The starting design is an antibody Fv with no confidently predicted placement on its target, a winged helix-turn-helix domain-containing protein from Muribaculum intestinale. All structures and binding effects here are computed, not measured.

Target: MVPIFTKFFYPVLKFLESGTVQNLKSAVLYVSDYFNLSDEDCQEKIKSGRATKVYDRVQWTMTYLKAAGLIISPKRGRYVITSKGKEVLNSDVTELNQKDLCKVSPEFEDFFHGKN

Starting design: VH: QVQLVQSGAEVKKPGSSVKVSCKASGGSISSATIGWVRQAPGQGLEWVGSVLVLLDRINYARKFQGRVTITADKSSNIAYMELTSLRFEDTAVYYCARIEKVYDPSRGKTLSMGYAVWGQGTTVTVSS VL: QSALTQPPSASGSPGQSVTISCTGTYNDIGNNNYVSWYQQHAGKVPKLMIFEVSIRASGVPDRFSGSKSGNTASLTVSGLQAEDEADYYCSSRDSITPGRVFGGGTKLTVL

Here is the predicted structure of the unmutated complex.
Amino acid sequence: MVPIFTKFFYPVLKFLESGTVQNLKSAVLYVSDYFNLSDEDCQEKIKSGRATKVYDRVQWTMTYLKAAGLIISPKRGRYVITSKGKEVLNSDVTELNQKDLCKVSPEFEDFFHGKN
Amino acid sequence: QVQLVQSGAEVKKPGSSVKVSCKASGGSISSATIGWVRQAPGQGLEWVGSVLVLLDRINYARKFQGRVTITADKSSNIAYMELTSLRFEDTAVYYCARIEKVYDPSRGKTLSMGYAVWGQGTTVTVSS
Amino acid sequence: QSALTQPPSASGSPGQSVTISCTGTYNDIGNNNYVSWYQQHAGKVPKLMIFEVSIRASGVPDRFSGSKSGNTASLTVSGLQAEDEADYYCSSRDSITPGRVFGGGTKLTVL
Repeated sequence: MVPIFTKFFYPVLKFLESGTVQNLKSAVLYVSDYFNLSDEDCQEKIKSGRATKVYDRVQWTMTYLKAAGLIISPKRGRYVITSKGKEVLNSDVTELNQKDLCKVSPEFEDFFHGKN
Repeated sequence: QVQLVQSGAEVKKPGSSVKVSCKASGGSISSATIGWVRQAPGQGLEWVGSVLVLLDRINYARKFQGRVTITADKSSNIAYMELTSLRFEDTAVYYCARIEKVYDPSRGKTLSMGYAVWGQGTTVTVSS
Repeated sequence: QSALTQPPSASGSPGQSVTISCTGTYNDIGNNNYVSWYQQHAGKVPKLMIFEVSIRASGVPDRFSGSKSGNTASLTVSGLQAEDEADYYCSSRDSITPGRVFGGGTKLTVL
């Protein structure tokens, strides 16, 4: 079963810990292994059928982590961890939630609470 | 280099409270995890609880739940542990300690060093 | 709630090797690499010796080594010296429940 959206926050950030520029495909492979997802889980689609649930949740996770200042996107579809993101990984956490993102970034509260 | 300096020894009566401070220098606590570990005379190390200051996440060992409060003040760079309803068995040295993590490029991942930095300890004696 | 179990004592003669065990649960040791080891001389604060199961902290001699198999972590002290006489504690983090646990400690005597 594909985990709920917030379960992706930590493993996606962890994937970026090296500080190298990464892409969405590599992140999807990493989290699929992290969650021990079956082939069936990895092929499950969102309602529109345009993407897998895993890919969609990884993509939204990148948006959330960027809004929280834990990563940046130097080029479309490319991501790299910030010093703040490394601070979170240097703490004694093994999971993250939306409240955590609000704690590390006041700007994330604006994003989360529907400025759009 | 980060150093942790704790408040001085305390002598307390049963049923009272104690608040131990842990001041960091050479580095900020704002992104740190500060743990509290005690050691009764002739006994082993016992984890009391911790605060992850960055995320304001606080955890207590089950044994202390309801009697311990752990806080941190980012502006003063001080963490605190308060223990209430003191008993004779709470007589111990109370340590604060800081978790360190380092990125290891050769392994391509962040390593947890555990409690790499320790305060000097605060002796709390509960005596009538 | 889970405690790490260590033998209360261990001993060896100078130059010999001693292994101290630390047994926990799958969630304490088996499924993670957060095992660390601390040395404490009498009247002193604890000192981090080993972290991430097997990595020596800075300044720790290479005669100290760590490993794990299943739910048991091990600290091996080879080439025993008189200064190695101390209490040794393992510690780990539960993979499910936030927080840390310590073993009960092992008093290492150098004969």

Numbering is sequential along each chain. Binder residues are marked heavy or light; all others are the target's. Each mutant is built on and compared with the incumbent, the best design so far.

## Mutant 1

Does light R93Y disrupt association with the target?

Prediction: No, association is greatly promoted, and this mutant becomes the incumbent. A confident pose appears, yet light Tyr93, in CDR-L3, makes no steady target contact. Replacing the charged arginine may help indirectly, perhaps by settling the loop.

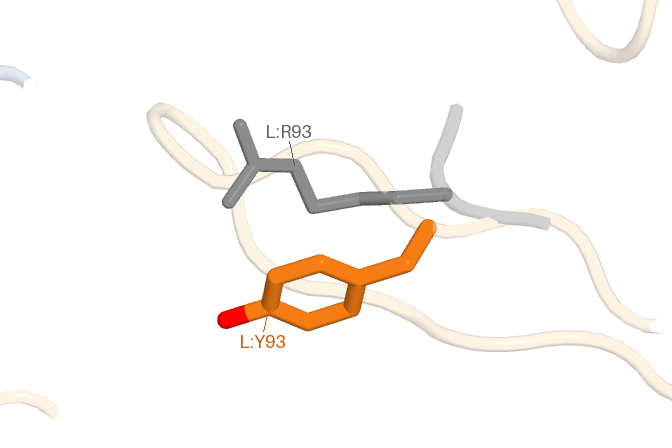
Light R93Y, with the old side chain gray and the new orange; target residues would be blue, but none is close enough to draw. Dashes in these pictures mark polar contacts in a single prediction; a bond that most other predictions lack is treated as absent in the text.

## Mutant 2

Does heavy K101R with heavy S112T strengthen, weaken or preserve binding?

Prediction: Weakens it sharply. In the incumbent's CDR-H3, heavy Lys101 hydrogen-bonds to the backbone of Leu89, Ser91 and Val93 and rests against Asp92 and Thr94, while heavy Ser112 grazes Thr94. The mutant has no reliable pose. Arginine's broader tip may fit poorly, though neither substitution is isolated.

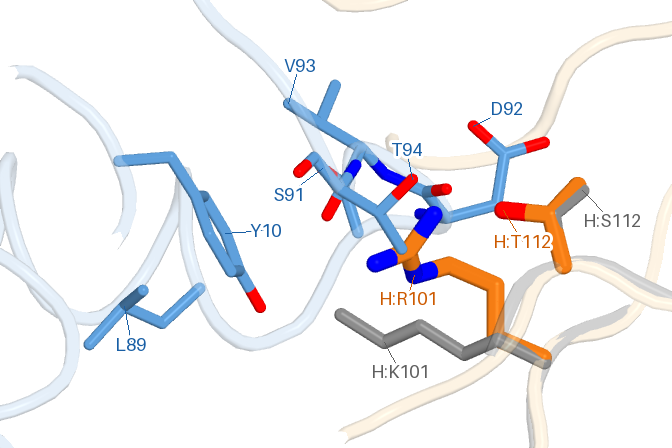
Heavy K101R and S112T, overlaid on the earlier pose near Leu89 and Ser91 through Thr94.

## Mutant 3

Does the mutant with heavy A32I and heavy S112N show enhanced affinity?

Prediction: Yes, enhanced, and both substitutions carry forward. Heavy position 32, in CDR-H1, only brushes Asp92 before and after, as heavy position 112 does Thr94. These contacts neither explain the gain nor assign the credit.

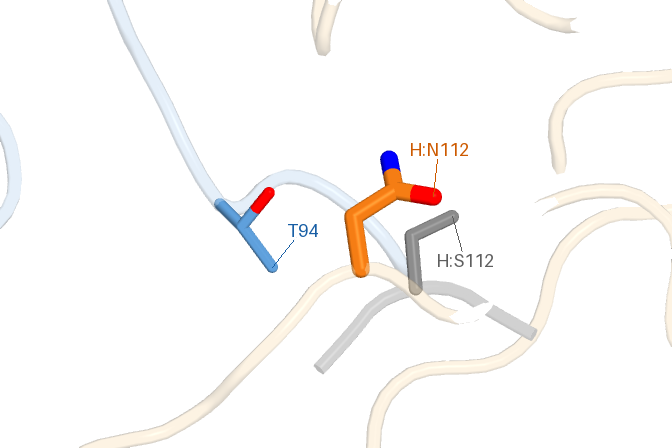
Heavy S112N beside Thr94.

## Mutant 4

Is heavy R57P with light Y34N enhancing, neutral or detrimental to affinity?

Prediction: Highly detrimental. Heavy Arg57, in CDR-H2, forms a salt bridge with Asp100 and hydrogen-bonds to the Glu95 backbone; light Tyr34, in CDR-L1, skims Glu95. Proline can make neither of arginine's bonds, which may be why the mutant's placement becomes uncertain.

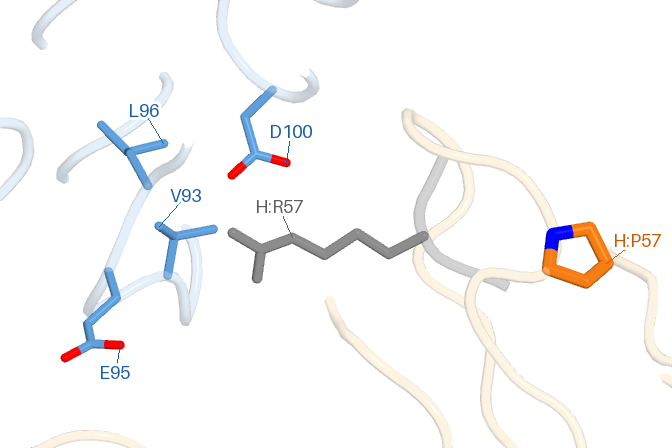
Heavy R57P, overlaid on the earlier pose near Glu95 and Asp100.

## Mutant 5

If the incumbent acquires heavy T33Y and light I96Q, which way does binding move?

Prediction: Probably nowhere, so the incumbent stays. Heavy Tyr33 keeps threonine's backbone hydrogen bond to Asp92 but trades the side-chain bond for packing. Light Gln96 grazes Glu95, Leu96 and Asn97, where isoleucine grazes only Asn97. Heavy Ile99 loses its packing against Asp92 while heavy Thr110 gains Tyr10, so the changes may cancel.

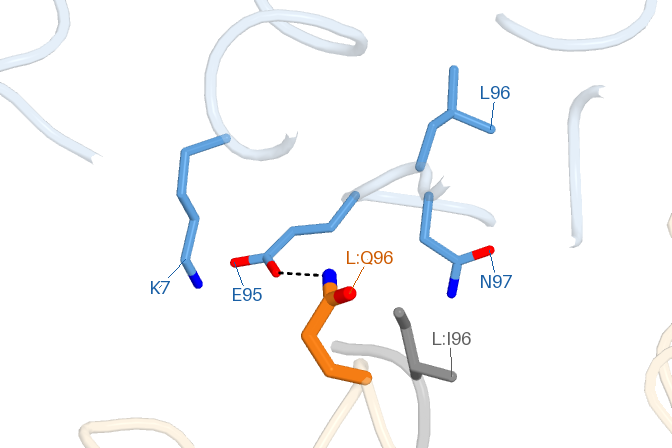
Light I96Q beside Glu95, Leu96 and Asn97.

## Mutant 6

Does heavy L52Y with light I96L disrupt association?

Prediction: Yes, severely. Heavy Leu52, in CDR-H2, lightly touches Asp92 and Val93, and light Ile96 just reaches Asn97. The mutant finds no dependable pose. A tyrosine ring may crowd the target loop, though the light substitution could contribute.

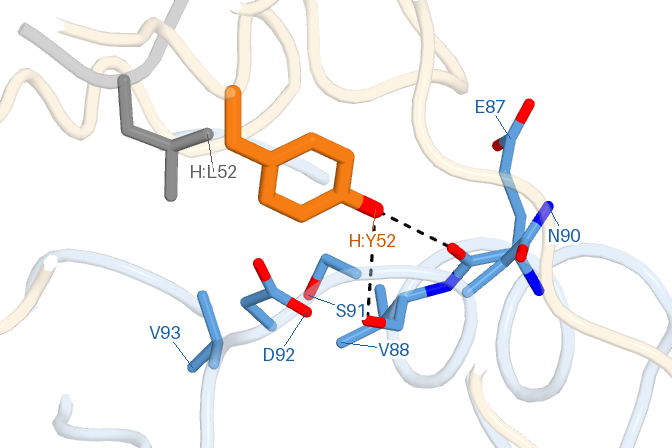
Heavy L52Y near Ser91, Asp92 and Val93.

## Mutant 7

By best estimate, does heavy I32A with heavy K109R strengthen, weaken or preserve binding?

Prediction: Weakens it greatly. Heavy Ile32 brushes Asp92 and heavy Lys109 lies against Tyr34, whereas the mutant cannot be placed confidently. Mutant 1 holds a pose with heavy Ala32, so suspicion leans toward the bulkier arginine, without proof.

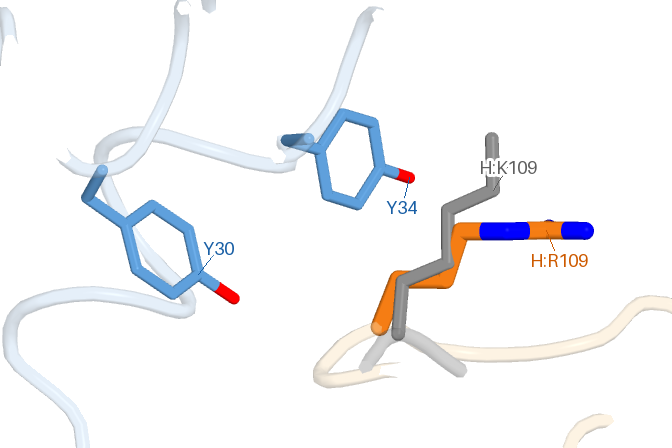
Heavy K109R, overlaid on the earlier pose near Tyr30 and Tyr34.

## Mutant 8

Does the mutant with heavy L55D and light S95N show enhanced affinity?

Prediction: No, much diminished, with no trustworthy pose. Heavy Leu55 packs against Val93 and Asp100; light Ser95 nestles against Glu95 and hydrogen-bonds to it. Aspartate plausibly sacrifices nonpolar contact and repels Asp100, while asparagine may overreach serine's bonding position.

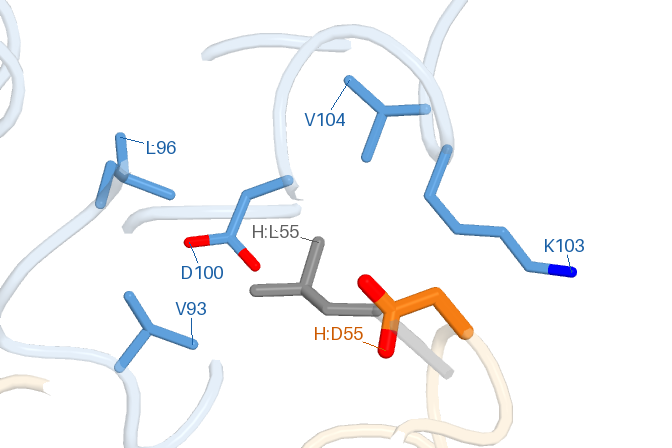
Heavy L55D, overlaid on the earlier pose near Val93 and Asp100.

## Mutant 9

Is heavy L52Y with heavy I99V enhancing, neutral or detrimental?

Prediction: Strongly detrimental. Heavy Leu52 borders Asp92 and Val93, and heavy Ile99 presses on Asp92; with tyrosine and the shorter valine, no clear pose remains. Heavy Tyr52, shared with mutant 6, is the likelier cause.

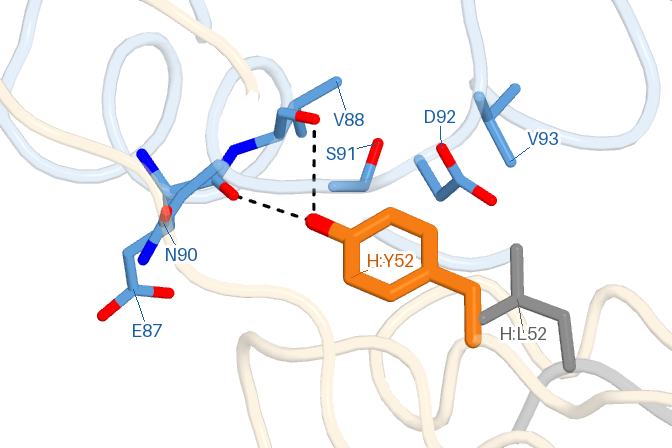
Heavy L52Y with the target segment from Asn90 to Val93.

## Mutant 10

If the incumbent acquires heavy L52H and heavy D56W, where does binding go?

Prediction: Steeply downward, most likely. Heavy His52 turns leucine's faint contacts into a hydrogen bond to Asp92 and packing against Val93. Heavy Trp56 lies against Lys103, as aspartate does. Heavy Leu55 also gains Leu96, and heavy Thr110 gains Thr94. These added contacts do not explain the drop; losing a negative charge beside Lys103 might.

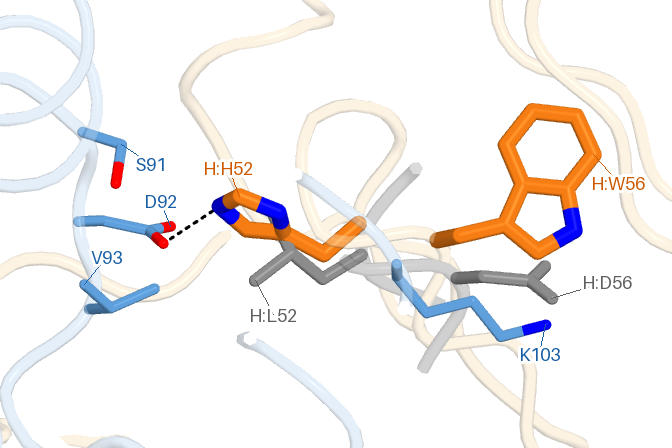
Heavy L52H and D56W near Asp92, Val93 and Lys103.

## Mutant 11

Does heavy R57H with heavy K101N disrupt association?

Prediction: Yes, badly, leaving no credible pose. Heavy Arg57 bonds to Glu95 and Asp100, and heavy Lys101 to the backbone of Leu89, Ser91 and Val93. Both replacements are shorter and largely uncharged, so either could fall short of its partners.

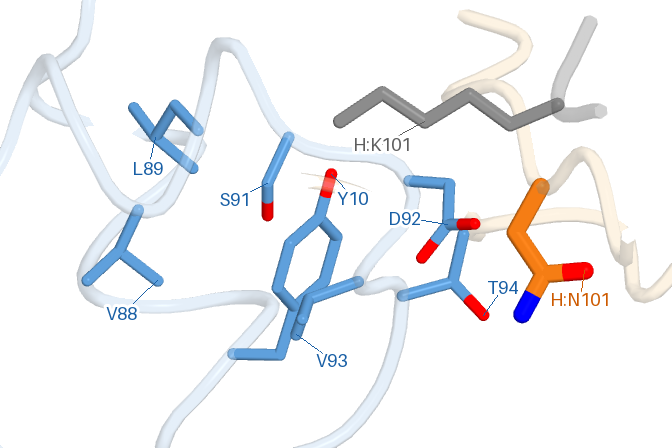
Heavy K101N, overlaid on the earlier pose near Leu89, Ser91 and Val93.

## Mutant 12

Does heavy K101L strengthen, weaken or preserve binding?

Prediction: Weakens it drastically. This substitution alone erases the confident pose, and leucine's side chain cannot replace lysine's hydrogen bonds to Leu89, Ser91 and Val93. Together with the arginine and asparagine mutants, this suggests that the backbone carbonyls at this helix end favor a compact positive tip on a long stalk.

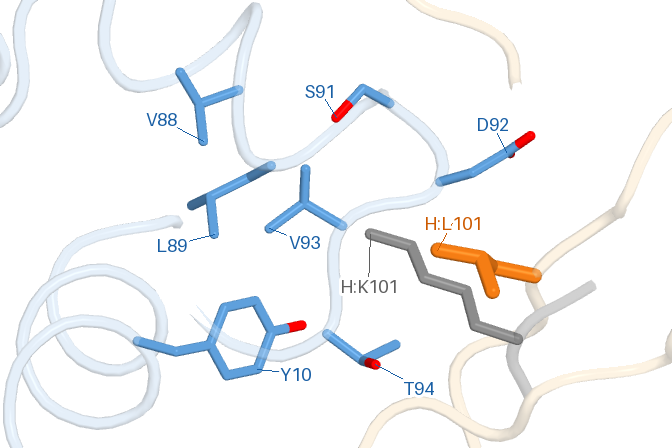
Heavy K101L near Leu89, Ser91 and Val93.

## Mutant 13

Does the heavy T33K mutant show enhanced affinity?

Prediction: No, diminished. Heavy Lys33 keeps the backbone hydrogen bond to Asp92 but replaces threonine's side-chain bond with packing, gaining no salt bridge. Heavy Ile99 loses its contact with Asp92. Mutant 5 shares these losses yet holds level, so its ring or its light substitution may compensate where lysine cannot.

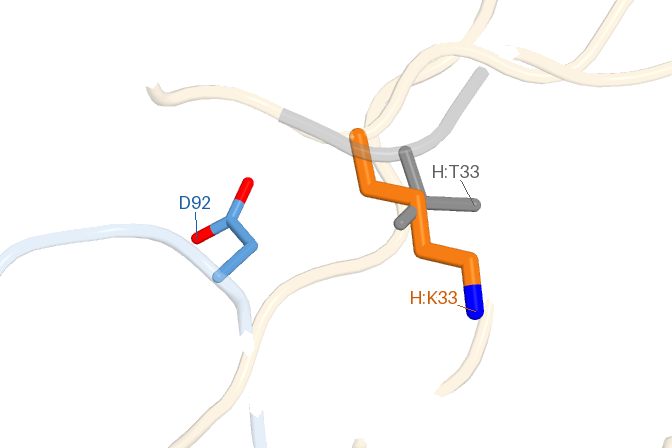
Heavy T33K beside Asp92.

## Mutant 14

Is heavy E100N with heavy G108W enhancing, neutral or detrimental?

Prediction: Enhancing, and this mutant becomes the incumbent. Heavy position 100, in CDR-H3, has no steady target contact before or after. Heavy Trp108 grazes Tyr30 and Tyr34, where glycine grazes only Tyr30. Slight aromatic contact or less negative charge facing an acidic loop could help, but their effects are not separated.

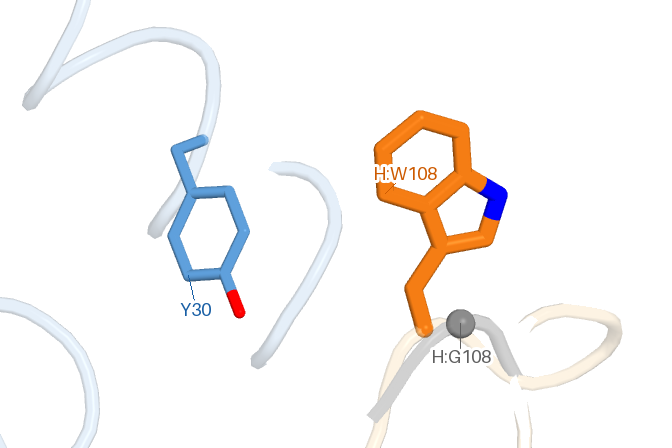
Heavy G108W beside Tyr30.

## Mutant 15

If the incumbent acquires heavy L52F and heavy T110Q, which way does binding move?

Prediction: Far downward, most likely. Heavy Leu52 skims Asp92 and Val93, and heavy Thr110 sits against Tyr10; the mutant has no assured placement. A ring at heavy position 52 again accompanies a large drop, though the longer glutamine may also fit poorly.

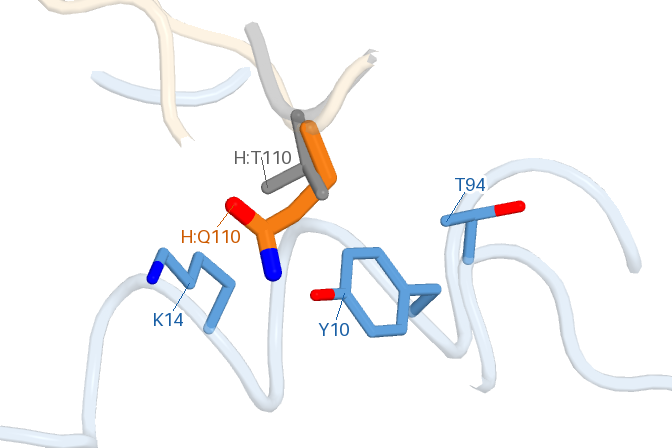
Heavy T110Q, overlaid on the earlier pose near Tyr10, Lys14 and Thr94.

## What the predictions favor

The best design is mutant 14, carrying light R93Y and heavy A32I, E100N, G108W and S112N. It is predicted to bind far better than the start, with moderate confidence in its interface.

Final design: VH: QVQLVQSGAEVKKPGSSVKVSCKASGGSISSITIGWVRQAPGQGLEWVGSVLVLLDRINYARKFQGRVTITADKSSNIAYMELTSLRFEDTAVYYCARINKVYDPSRWKTLNMGYAVWGQGTTVTVSS VL: QSALTQPPSASGSPGQSVTISCTGTYNDIGNNNYVSWYQQHAGKVPKLMIFEVSIRASGVPDRFSGSKSGNTASLTVSGLQAEDEADYYCSSYDSITPGRVFGGGTKLTVL

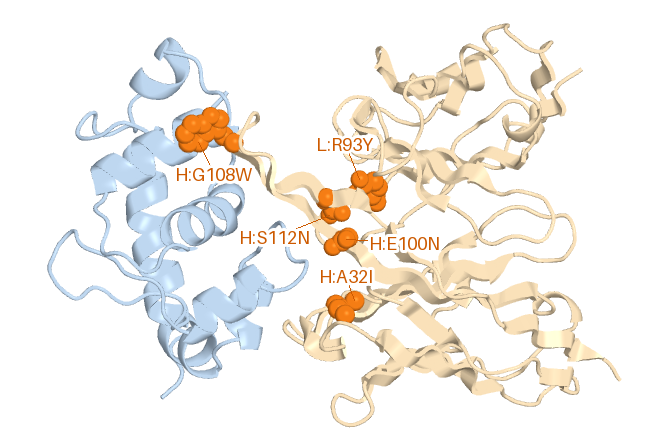
The final complex, target pale blue and binder pale orange, with side chains that differ from the start as orange spheres.

The predictions favor a binder that grips the loop from Ser91 to Asn97. The best-supported requirement is lysine at heavy position 101, bonding to the loop's backbone and to Tyr10. Small polar side chains suit the loop: heavy Ser31 and Thr33 meet Ser91 and Asp92, heavy Asn112 now hydrogen-bonds to Thr94, and light Ser95 to Glu95.

Aliphatic side chains supply packing: heavy Leu54 against Glu87 and Val88, heavy Leu55 against Val93, heavy Ile99 against Asp92, and light Ile96 against Asn97. Complementary charges form salt bridges, heavy Arg57 with Asp100 and heavy Asp56 with Lys103. Farther along CDR-H3, heavy Tyr103, Lys109 and Thr110 cover Lys14, Tyr34 and Tyr10, respectively.

The predictions also favor tyrosine over arginine at light position 93, away from direct contact. They argue against replacing heavy Lys101 or placing lysine at heavy position 33. On evidence from paired substitutions only, they also discourage rings at heavy position 52, an acid at heavy position 55, and removing either salt bridge.